The target is an AsnC family protein from Saccharopolyspora, whose residues appear without a prefix: MGLQALIGVFAAAGTTREALTALLTEQEEIARAWTTAGSADALALIHARDSDHLEQIILRLQRTKAVVHTRTQILLTELVSRG

The starting antibody Fv, numbered sequentially along its heavy (H:) and light (L:) chains: VH: EVQLVQSGAEVKKPGASVKVSCKASGYTFTIFFIYWVRQAPGQGLEWIGEIYAEDSDTNFNEKFKSRATLTVDTSTSTAYLELSSLRSEDTAVYYCARFNSNSYWGQGTLVTVSS VL: DIQMTQSPSSLSASVGDRVTITCKASQNIGLDLAWFQQKPGKAPKGLIYSASSLASGVPSRFSGSGSGTDFTLTISSLQPEDFATYYCQQASRTTVTFGQGTKVEIK

Backbone model:
């Protein structure tokens, strides 16, 4: 049992969708990820053991220069699940 | 699959230079650092430096900064380490690597420095 | 610069033993700690990243723990293929430092 979070990823100018996909694919803690029609370039669903592990995932993402910054939301109670 | 394939073994005389290549495949080369690490016979692992493939930004172990040059050729997905003013204590296996959640290492390049 | 100190430098063990290797960082590195296995004549192989995350394809008998400055690699039941040298590594920010290594030998 751990925690789930959504990480908004803000990519450096010129980062292609293919490159962003490759970066996110390399992160084994990412369960799913999408491009969005919002301010972030991608939104990634993360499974982490705890908040310290979540912080390390964020730091690892930010080690590549393709990621300018991130915005994280920890998911608490699941209100609806339809399958 | 991710592969890092290095150039072959080299024998050099003291004072010479060596240039080791590392060709990457199976991943997006430009968005990851390539790391260079060496291992002298019977010794541990020693970091030399790293280069970001997209913009050639580098960081070095201070021990090597004056003698090591790191470059990349993004058109061939190849990284290079050049080490100058070689001495006998530079005899080692030189590795390239890419670190993230999973780590990938080249097969190593033996550089022997002897008279 | 960050110094990484492993203990012990070597150990002898039998198949089936529980083996514990420690790594101490000279300053707080959070969870930015990896463990590698190296067999003679081979390149290192990643075992653990982020202090306790198991790398792909690594058997579950390997585990990592710790944070900050004190870290541990544990092999719960040593197998014949586990006789090797083990290195810890920190790669926080722009520097990379390895521990000096721990050789695990057959008793």
């Amino acid at each position: 049992m751990g925690l789930q979070a959504l990480i908004g990823v803000f990519a450096a100018a010129g980062t292609t969708r293919e490159a962003l996909t490759a970066l996110l694919t390399e992160q084994e803690e990412i369960a799913r990820a999408w491009t969005t029609a919002g301010s972030a370039d991608a939104l990634a669903l993360i499974h982490a053991r705890d908040s310290d592990h979540l912080e390390q995932i964020i730091l690892r993402l930010q080690r590549t220069k393709a990621v300018v910054h991130t915005r994280t939301q920890i998911l608490l109670t699941e209100l609806v699940s339809r399958g | 699959e991710v592969q890092l394939v290095q150039s072959g073994a080299e024998v050099k005389k003291p004072g010479a230079s060596v240039k080791v290549s590392c060709k990457a495949s199976g991943y997006t080369f430009t968005i990851f650092f390539i790391y260079w690490v060496r291992q002298a016979p019977g010794q541990g692992l020693e970091w030399i430096g790293e280069i970001y493939a997209e913009d050639s930004d580098t960081n070095f172990n201070e021990k090597f900064k004056s003698r090591a040059t790191l470059t990349v050729d993004t058109s061939t997905s190849t990284a290079y380490l050049e080490l100058s003013s070689l001495r006998s204590e530079d005899t080692a296996v030189y590795y390239c690597a890419r670190f993230n959640s999973n780590s990938y290492w080249g097969q190593g390049t033996l550089v022997t420095v002897s008279s | 610069d960050i110094q990484m100190t492993q203990s012990p430098s070597s150990l002898s063990a039998s198949v089936g033993d529980r083996v514990t290797i420690t790594c101490k960082a000279s300053q707080n590195i959070g969870l930015d700690l990896a463990w590698f296995q190296q067999k003679p004549g081979k390149a290192p192989k990643g075992l653990i990243y982020s202090a306790s995350s198991l790398a792909s394809g690594v058997p579950s008998r390997f585990s990592g723990s710790g944070s900050g400055t004190d870290f541990t690699l544990t092999i719960s039941s040593l197998q014949p293929e586990d006789f090797a040298t083990y290195y810890c590594q920190q790669a926080s920010r722009t520097t990379v430092t390895f521990g000096q290594g721990t050789k695990v030998e057959i008793k």

Nothing here is measured in a lab; every structure and outcome is a computed prediction.

## Candidate 1

Problem: What do H:N100D and L:D32T do to the starting design?

Solution: Predicted binding is greatly reduced. Originally, H:Asn100 hydrogen-bonds to Gln27 and rests against Arg60, while L:Asp32 forms a salt bridge with Arg63. The candidate cannot be placed reliably, so its contacts offer no explanation.

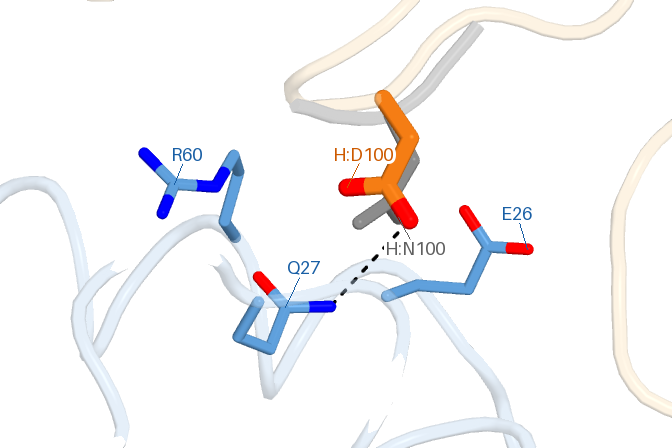
H:N100D near Glu26, Gln27 and Arg60, with the old side chain gray, the new one orange and target residues blue. These views use one predicted model apiece and draw its polar contacts as dashes; the text follows the consensus of the predictions, so the two can differ.

## Candidate 2

Problem: How do H:T28I, H:N100G and H:N102R fare?

Solution: Predicted binding is essentially unchanged. H:Ile28 reaches beyond Ala19 to Glu18 and Ala22, and H:Arg102 turns a hydrogen bond with Glu28 into a salt bridge. H:Gly100 loses the Gln27 bond, perhaps offsetting those additions.

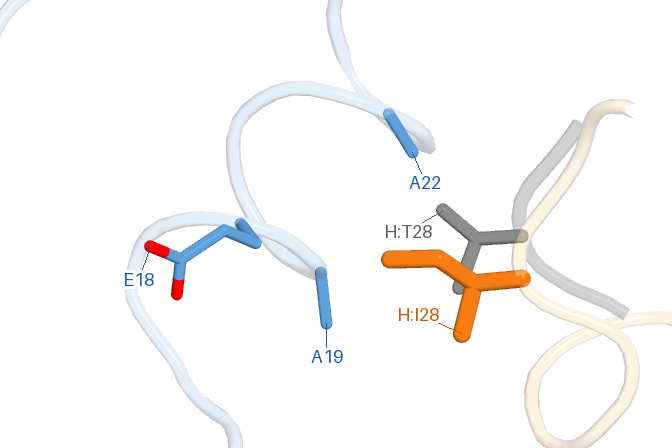
H:T28I beside Glu18, Ala19 and Ala22.

## Candidate 3

Problem: What follows from L:D32I, L:Y49G and L:S50R?

Solution: A large predicted loss. The original residues hold Arg63, Glu29, Arg60 and Gln56. An arginine near Arg60 might be repelled, but no dependable structure emerges to check this.

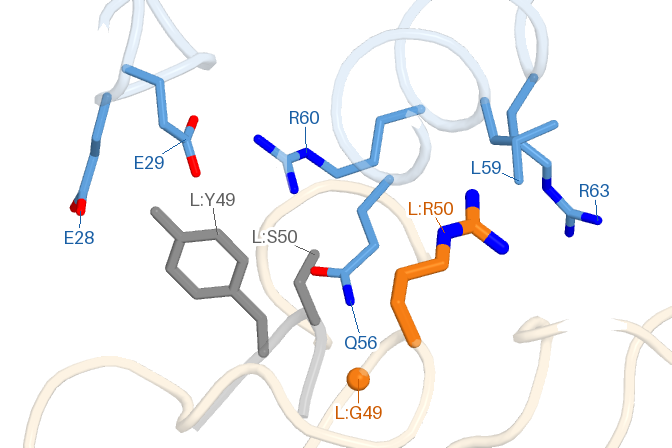
L:S50R and L:Y49G near Glu29, Gln56 and Arg60.

## Candidate 4

Problem: What if H:F32L accompanies H:N100D?

Solution: The pair underperforms badly in silico. H:Phe32 normally lies against Leu23 and Glu26. A smaller side chain and an added acid may suit that patch poorly, though the new arrangement is too uncertain to tell.

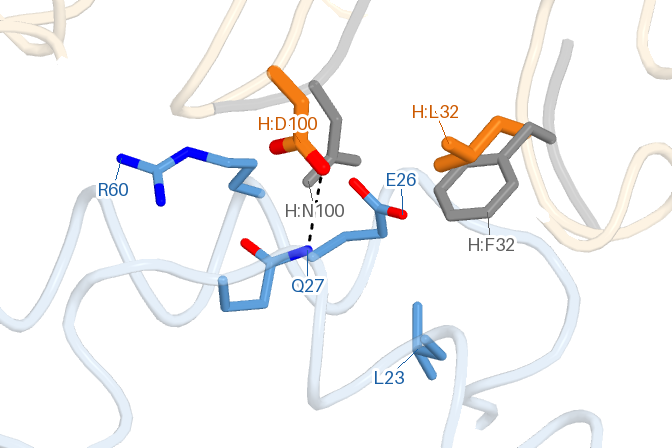
H:N100D and H:F32L with Leu23, Glu26, Gln27 and Arg60.

## Candidate 5

Problem: How do H:F33W, L:A91H and L:R93K compare with the start?

Solution: Predicted binding is improved, and all three carry forward. H:Phe33 only grazes Arg63, whereas tryptophan's ring NH can hydrogen-bond to its backbone. L:His91 leans on Arg63 in place of alanine's backbone bond, and L:Lys93 makes no lasting contact. A closer fit around Arg63 plausibly helps, but no replacement is isolated.

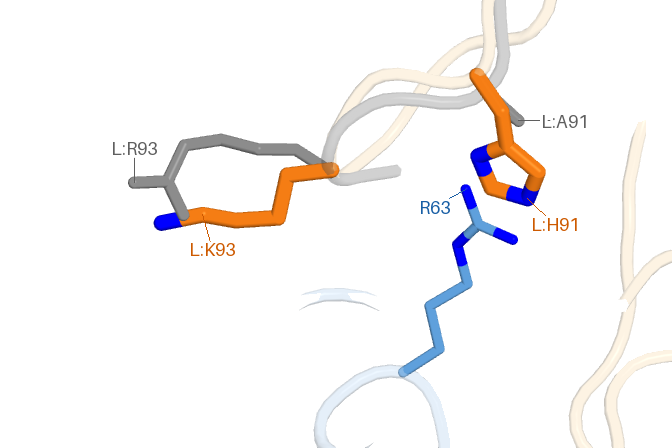
L:A91H and L:R93K near Arg63.

## Candidate 6

Problem: What happens on adding L:D32S and L:S52A?

Solution: The pair outperforms the best design so far in silico and is kept. L:Ser32 retains a hydrogen bond to Gln56 but gives up the Arg63 salt bridge, while L:Ala52 loses the bond to Arg49. Arg63 now pairs with H:Glu50, bonds to H:Tyr35 and rests against H:Trp33, which may more than compensate.

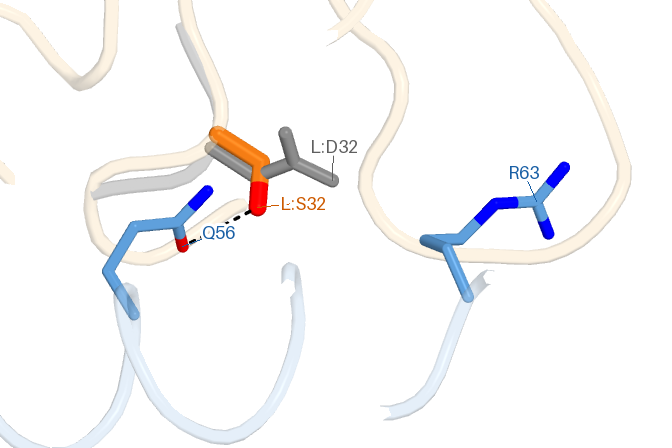
L:D32S with Gln56 and Arg63.

## Candidate 7

Problem: Where do H:Y52D, L:L31V and L:Y49P lead?

Solution: The predicted effect is strongly negative. Beforehand, H:Tyr52 engages the Thr64 to Ala66 loop, L:Leu31 covers Asp52, His53 and Gln56, and L:Tyr49 meets Arg60. Removing two aromatic rings may be costly, but there is no trustworthy new structure.

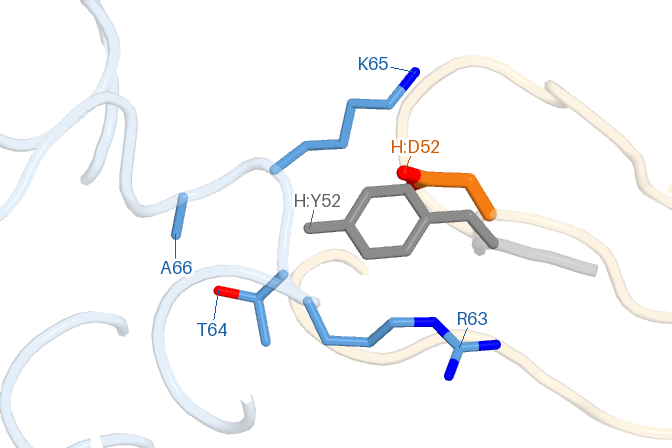
H:Y52D beside Thr64, Lys65 and Ala66.

## Candidate 8

Problem: What comes of H:N100Y with L:K93D?

Solution: The predicted effect is neutral. H:Tyr100 keeps the Gln27 bond and adds contacts with Leu23, Glu26 and the Arg60 backbone, while L:Asp93 has no stable target partner. However, Arg63 loses its links to H:Glu50 and H:Tyr35, possibly cancelling any benefit.

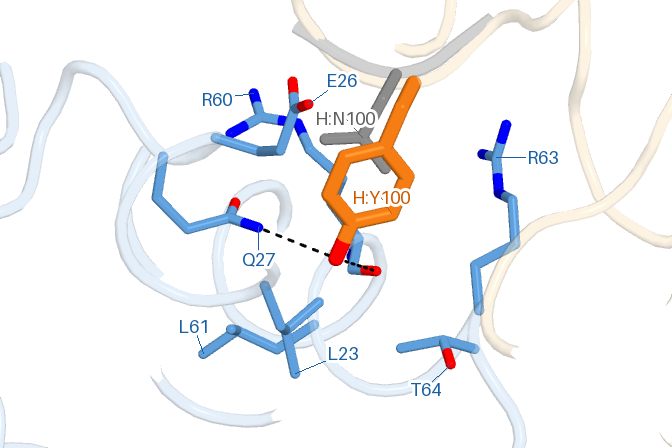
H:N100Y among Leu23, Glu26, Gln27 and Arg60.

## Candidate 9

Problem: How does H:Y52F combine with H:N100D?

Solution: Predicted binding is reduced. H:Phe52 still lies against Thr64 and Lys65 but, lacking a hydroxyl, loses the hydrogen bonds to that loop. H:Asp100 keeps the Gln27 bond while bringing negative charge against Glu26. Either could be responsible.

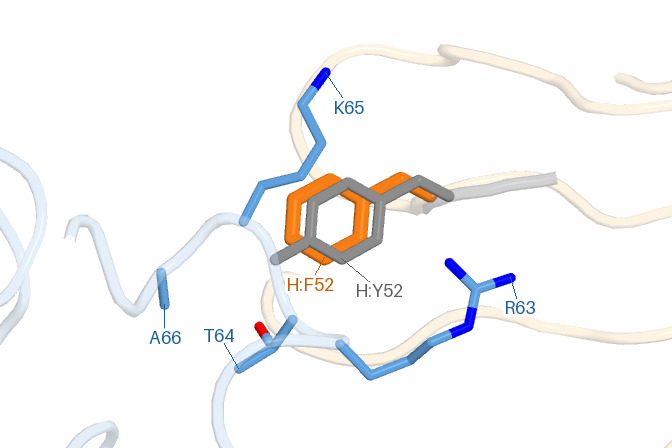
H:Y52F beside Thr64, Lys65 and Ala66.

## Candidate 10

Problem: What about H:W33V and H:Y52H?

Solution: They bring a large predicted loss. Valine scarcely reaches Arg63, and histidine keeps only tyrosine's packing against Lys65. The bonds from H:Glu50 and H:Tyr35 to Arg63, and from H:Ile31 to Thr64, also vanish, suggesting this whole stretch is held more loosely.

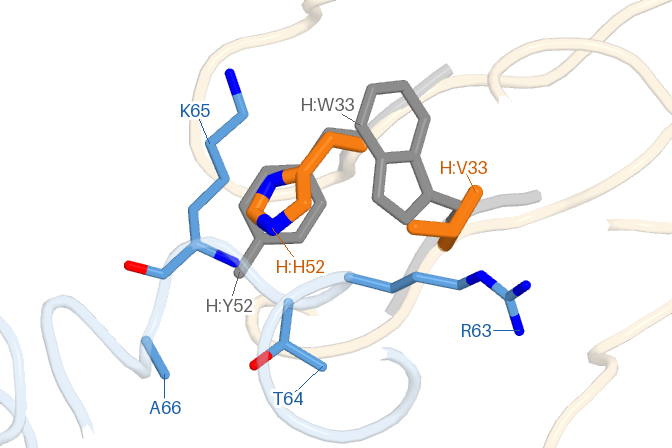
H:Y52H and H:W33V along Arg63 to Ala66.

## Candidate 11

Problem: What is the effect of H:R98D and L:A52K?

Solution: Predicted binding is sharply reduced. Reversing the charge of H:Arg98 removes its salt bridge with Glu26, while L:Lys52 puts a positive side chain against Arg49, which alanine only brushes. Both look electrostatically unfavorable.

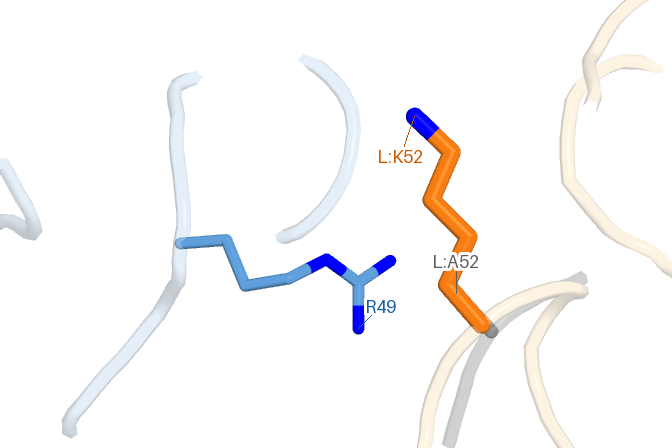
L:A52K next to Arg49.

## Candidate 12

Problem: How does the design respond to H:I31L and H:Y52L?

Solution: Predicted binding stays about level. H:Leu31 trades Ala66 for Ala22 and loses the backbone bond to Thor64, while H:Leu52 retains only packing against Lys65. The contacts do not explain this tolerance, but the tyrosine's hydrogen bonds appear dispensable here.

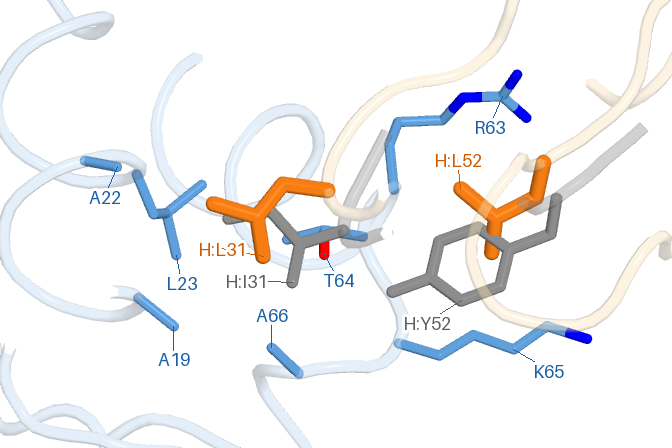
H:I31L and H:Y52L with Ala19, Ala22, Leu23, Thr64 and Lys65.

## Candidate 13

Problem: What do H:N100D, L:S32G and L:A52L yield?

Solution: This candidate underperforms in silico. L:Gly32 still bonds to Gln56, now through its backbone, and L:Leu52 settles against Arg49. H:Asp100 keeps asparagine's contacts but sits near the like-charged Glu26. Repulsion there would fit the earlier losses with H:N100D, though it never appears alone.

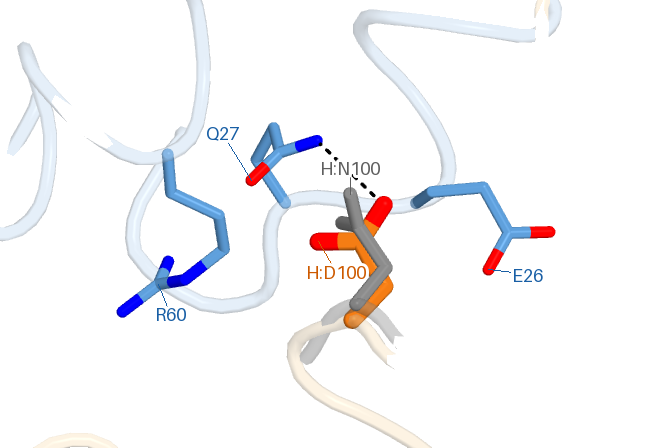
H:N100D with Glu26, Gln27 and Arg60.

## Candidate 14

Problem: How do H:A53P and L:L31V perform?

Solution: They give a predicted gain, and both are kept. The shorter L:Val31 lets go of His53 but stays against Asp52 and Gln56, and L:Ser67 gains a hydrogen bond to Asp52. Like the alanine before it, H:Pro53 has no persistent target contact, though it might stiffen its loop.

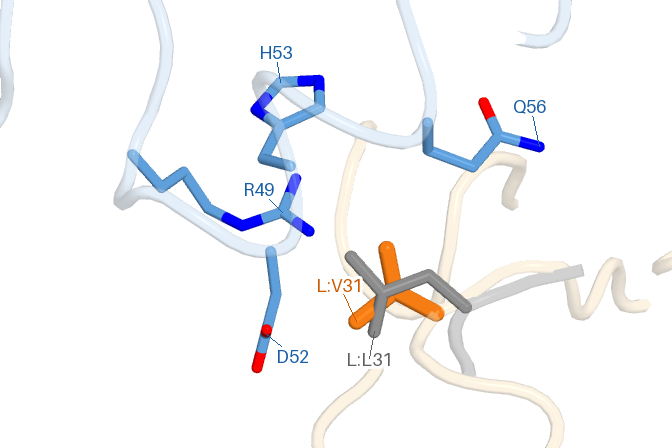
L:L31V near Asp52, His53 and Gln56.

## Candidate 15

Problem: What results from H:I31Y and H:E50L?

Solution: The predicted effect is negative. H:Tyr31 exchanges Leu23 for Ala66. Uncharged H:Leu50 cannot keep the Arg63 salt bridge, and the H:Tyr35 bond goes too, which probably leaves that arginine's charge poorly satisfied.

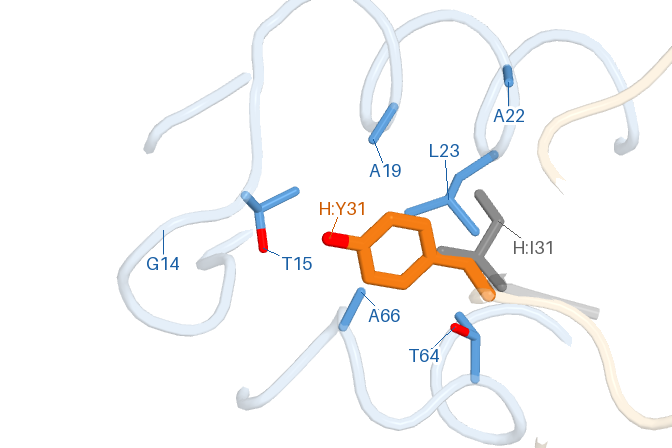
H:I31Y among Ala19, Leu23, Thr64 and Ala66.

## Candidate 16

Problem: What do H:T28I and H:E54N do together?

Solution: Predicted binding is about the same. H:Ile28 covers Glu18, Ala19 and Ala22, where threonine only skims Ala22, and neither H:Glu54 nor H:Asn54 steadily engages the target. Extra packing on this patch again seems to add little.

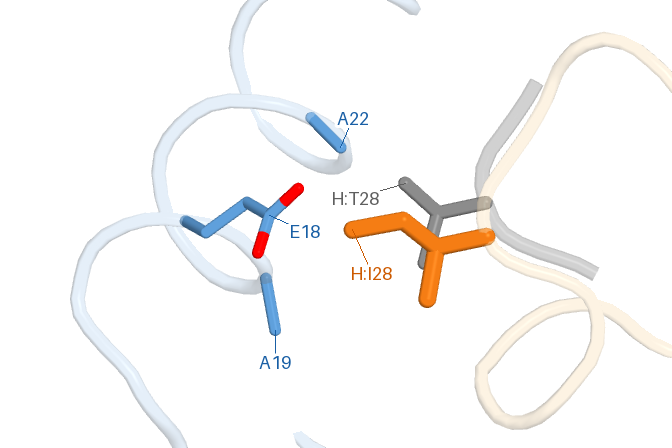
H:T28I against Glu18, Ala19 and Ala22.

## What this target wants

Candidate 14 is the best overall and far outperforms the start in silico. It carries H:F33W, H:A53P, L:L31V, L:D32S, L:S52A, L:A91H and L:R93K.

Its sequence: VH: EVQLVQSGAEVKKPGASVKVSCKASGYTFTIFWIYWVRQAPGQGLEWIGEIYPEDSDTNFNEKFKSRATLTVDTSTSTAYLELSSLRSEDTAVYYCARFNSNSYWGQGTLVTVSS VL: DIQMTQSPSSLSASVGDRVTITCKASQNIGVSLAWFQQKPGKAPKGLIYSAASLASGVPSRFSGSGSGTDFTLTISSLQPEDFATYYCQQHSKTTVTFGQGTKVEIK

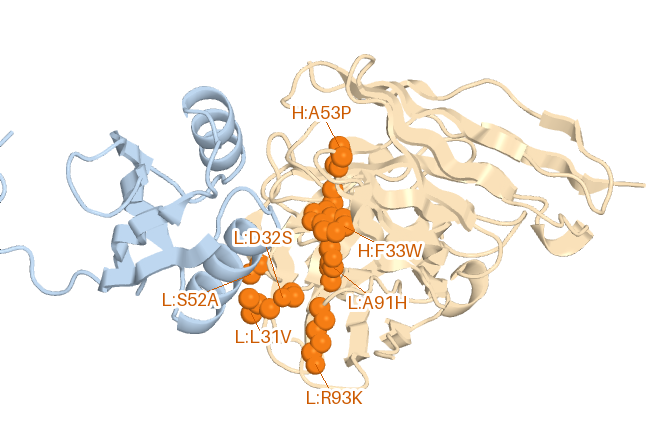
The final complex, with the target pale blue, the binder pale orange and replaced side chains as orange spheres.

The predictions favor surrounding Arg63 with an acid, H:Glu50, and aromatic side chains that can hydrogen-bond: H:Trp33, H:Tyr35 and L:His91. Charges are matched elsewhere too, with H:Arg98 facing Glu26, and H:Asp55 and H:Asp57 facing Lys65. Hydrophobic H:Ile31 and H:Phe32 cover Leu23, and L:Tyr49 lies against Arg60. Compact L:Val31 and L:Ser32 suit the helix around Gln56, as L:Ala52 suits Arg49. H:Tyr52 fits the Lys65 loop, with leucine tolerated in one combination, and H:Asn100 appears to accept uncharged alternatives of very different sizes.

The predictions disfavor acids replacing H:Arg98 or H:Asn100, added positive charge near Arg49 or Arg60, shrinking H:Trp33 or L:Tyr49, and losing the charge of H:Glu50. Because every candidate combines replacements, these preferences for single positions remain inferences.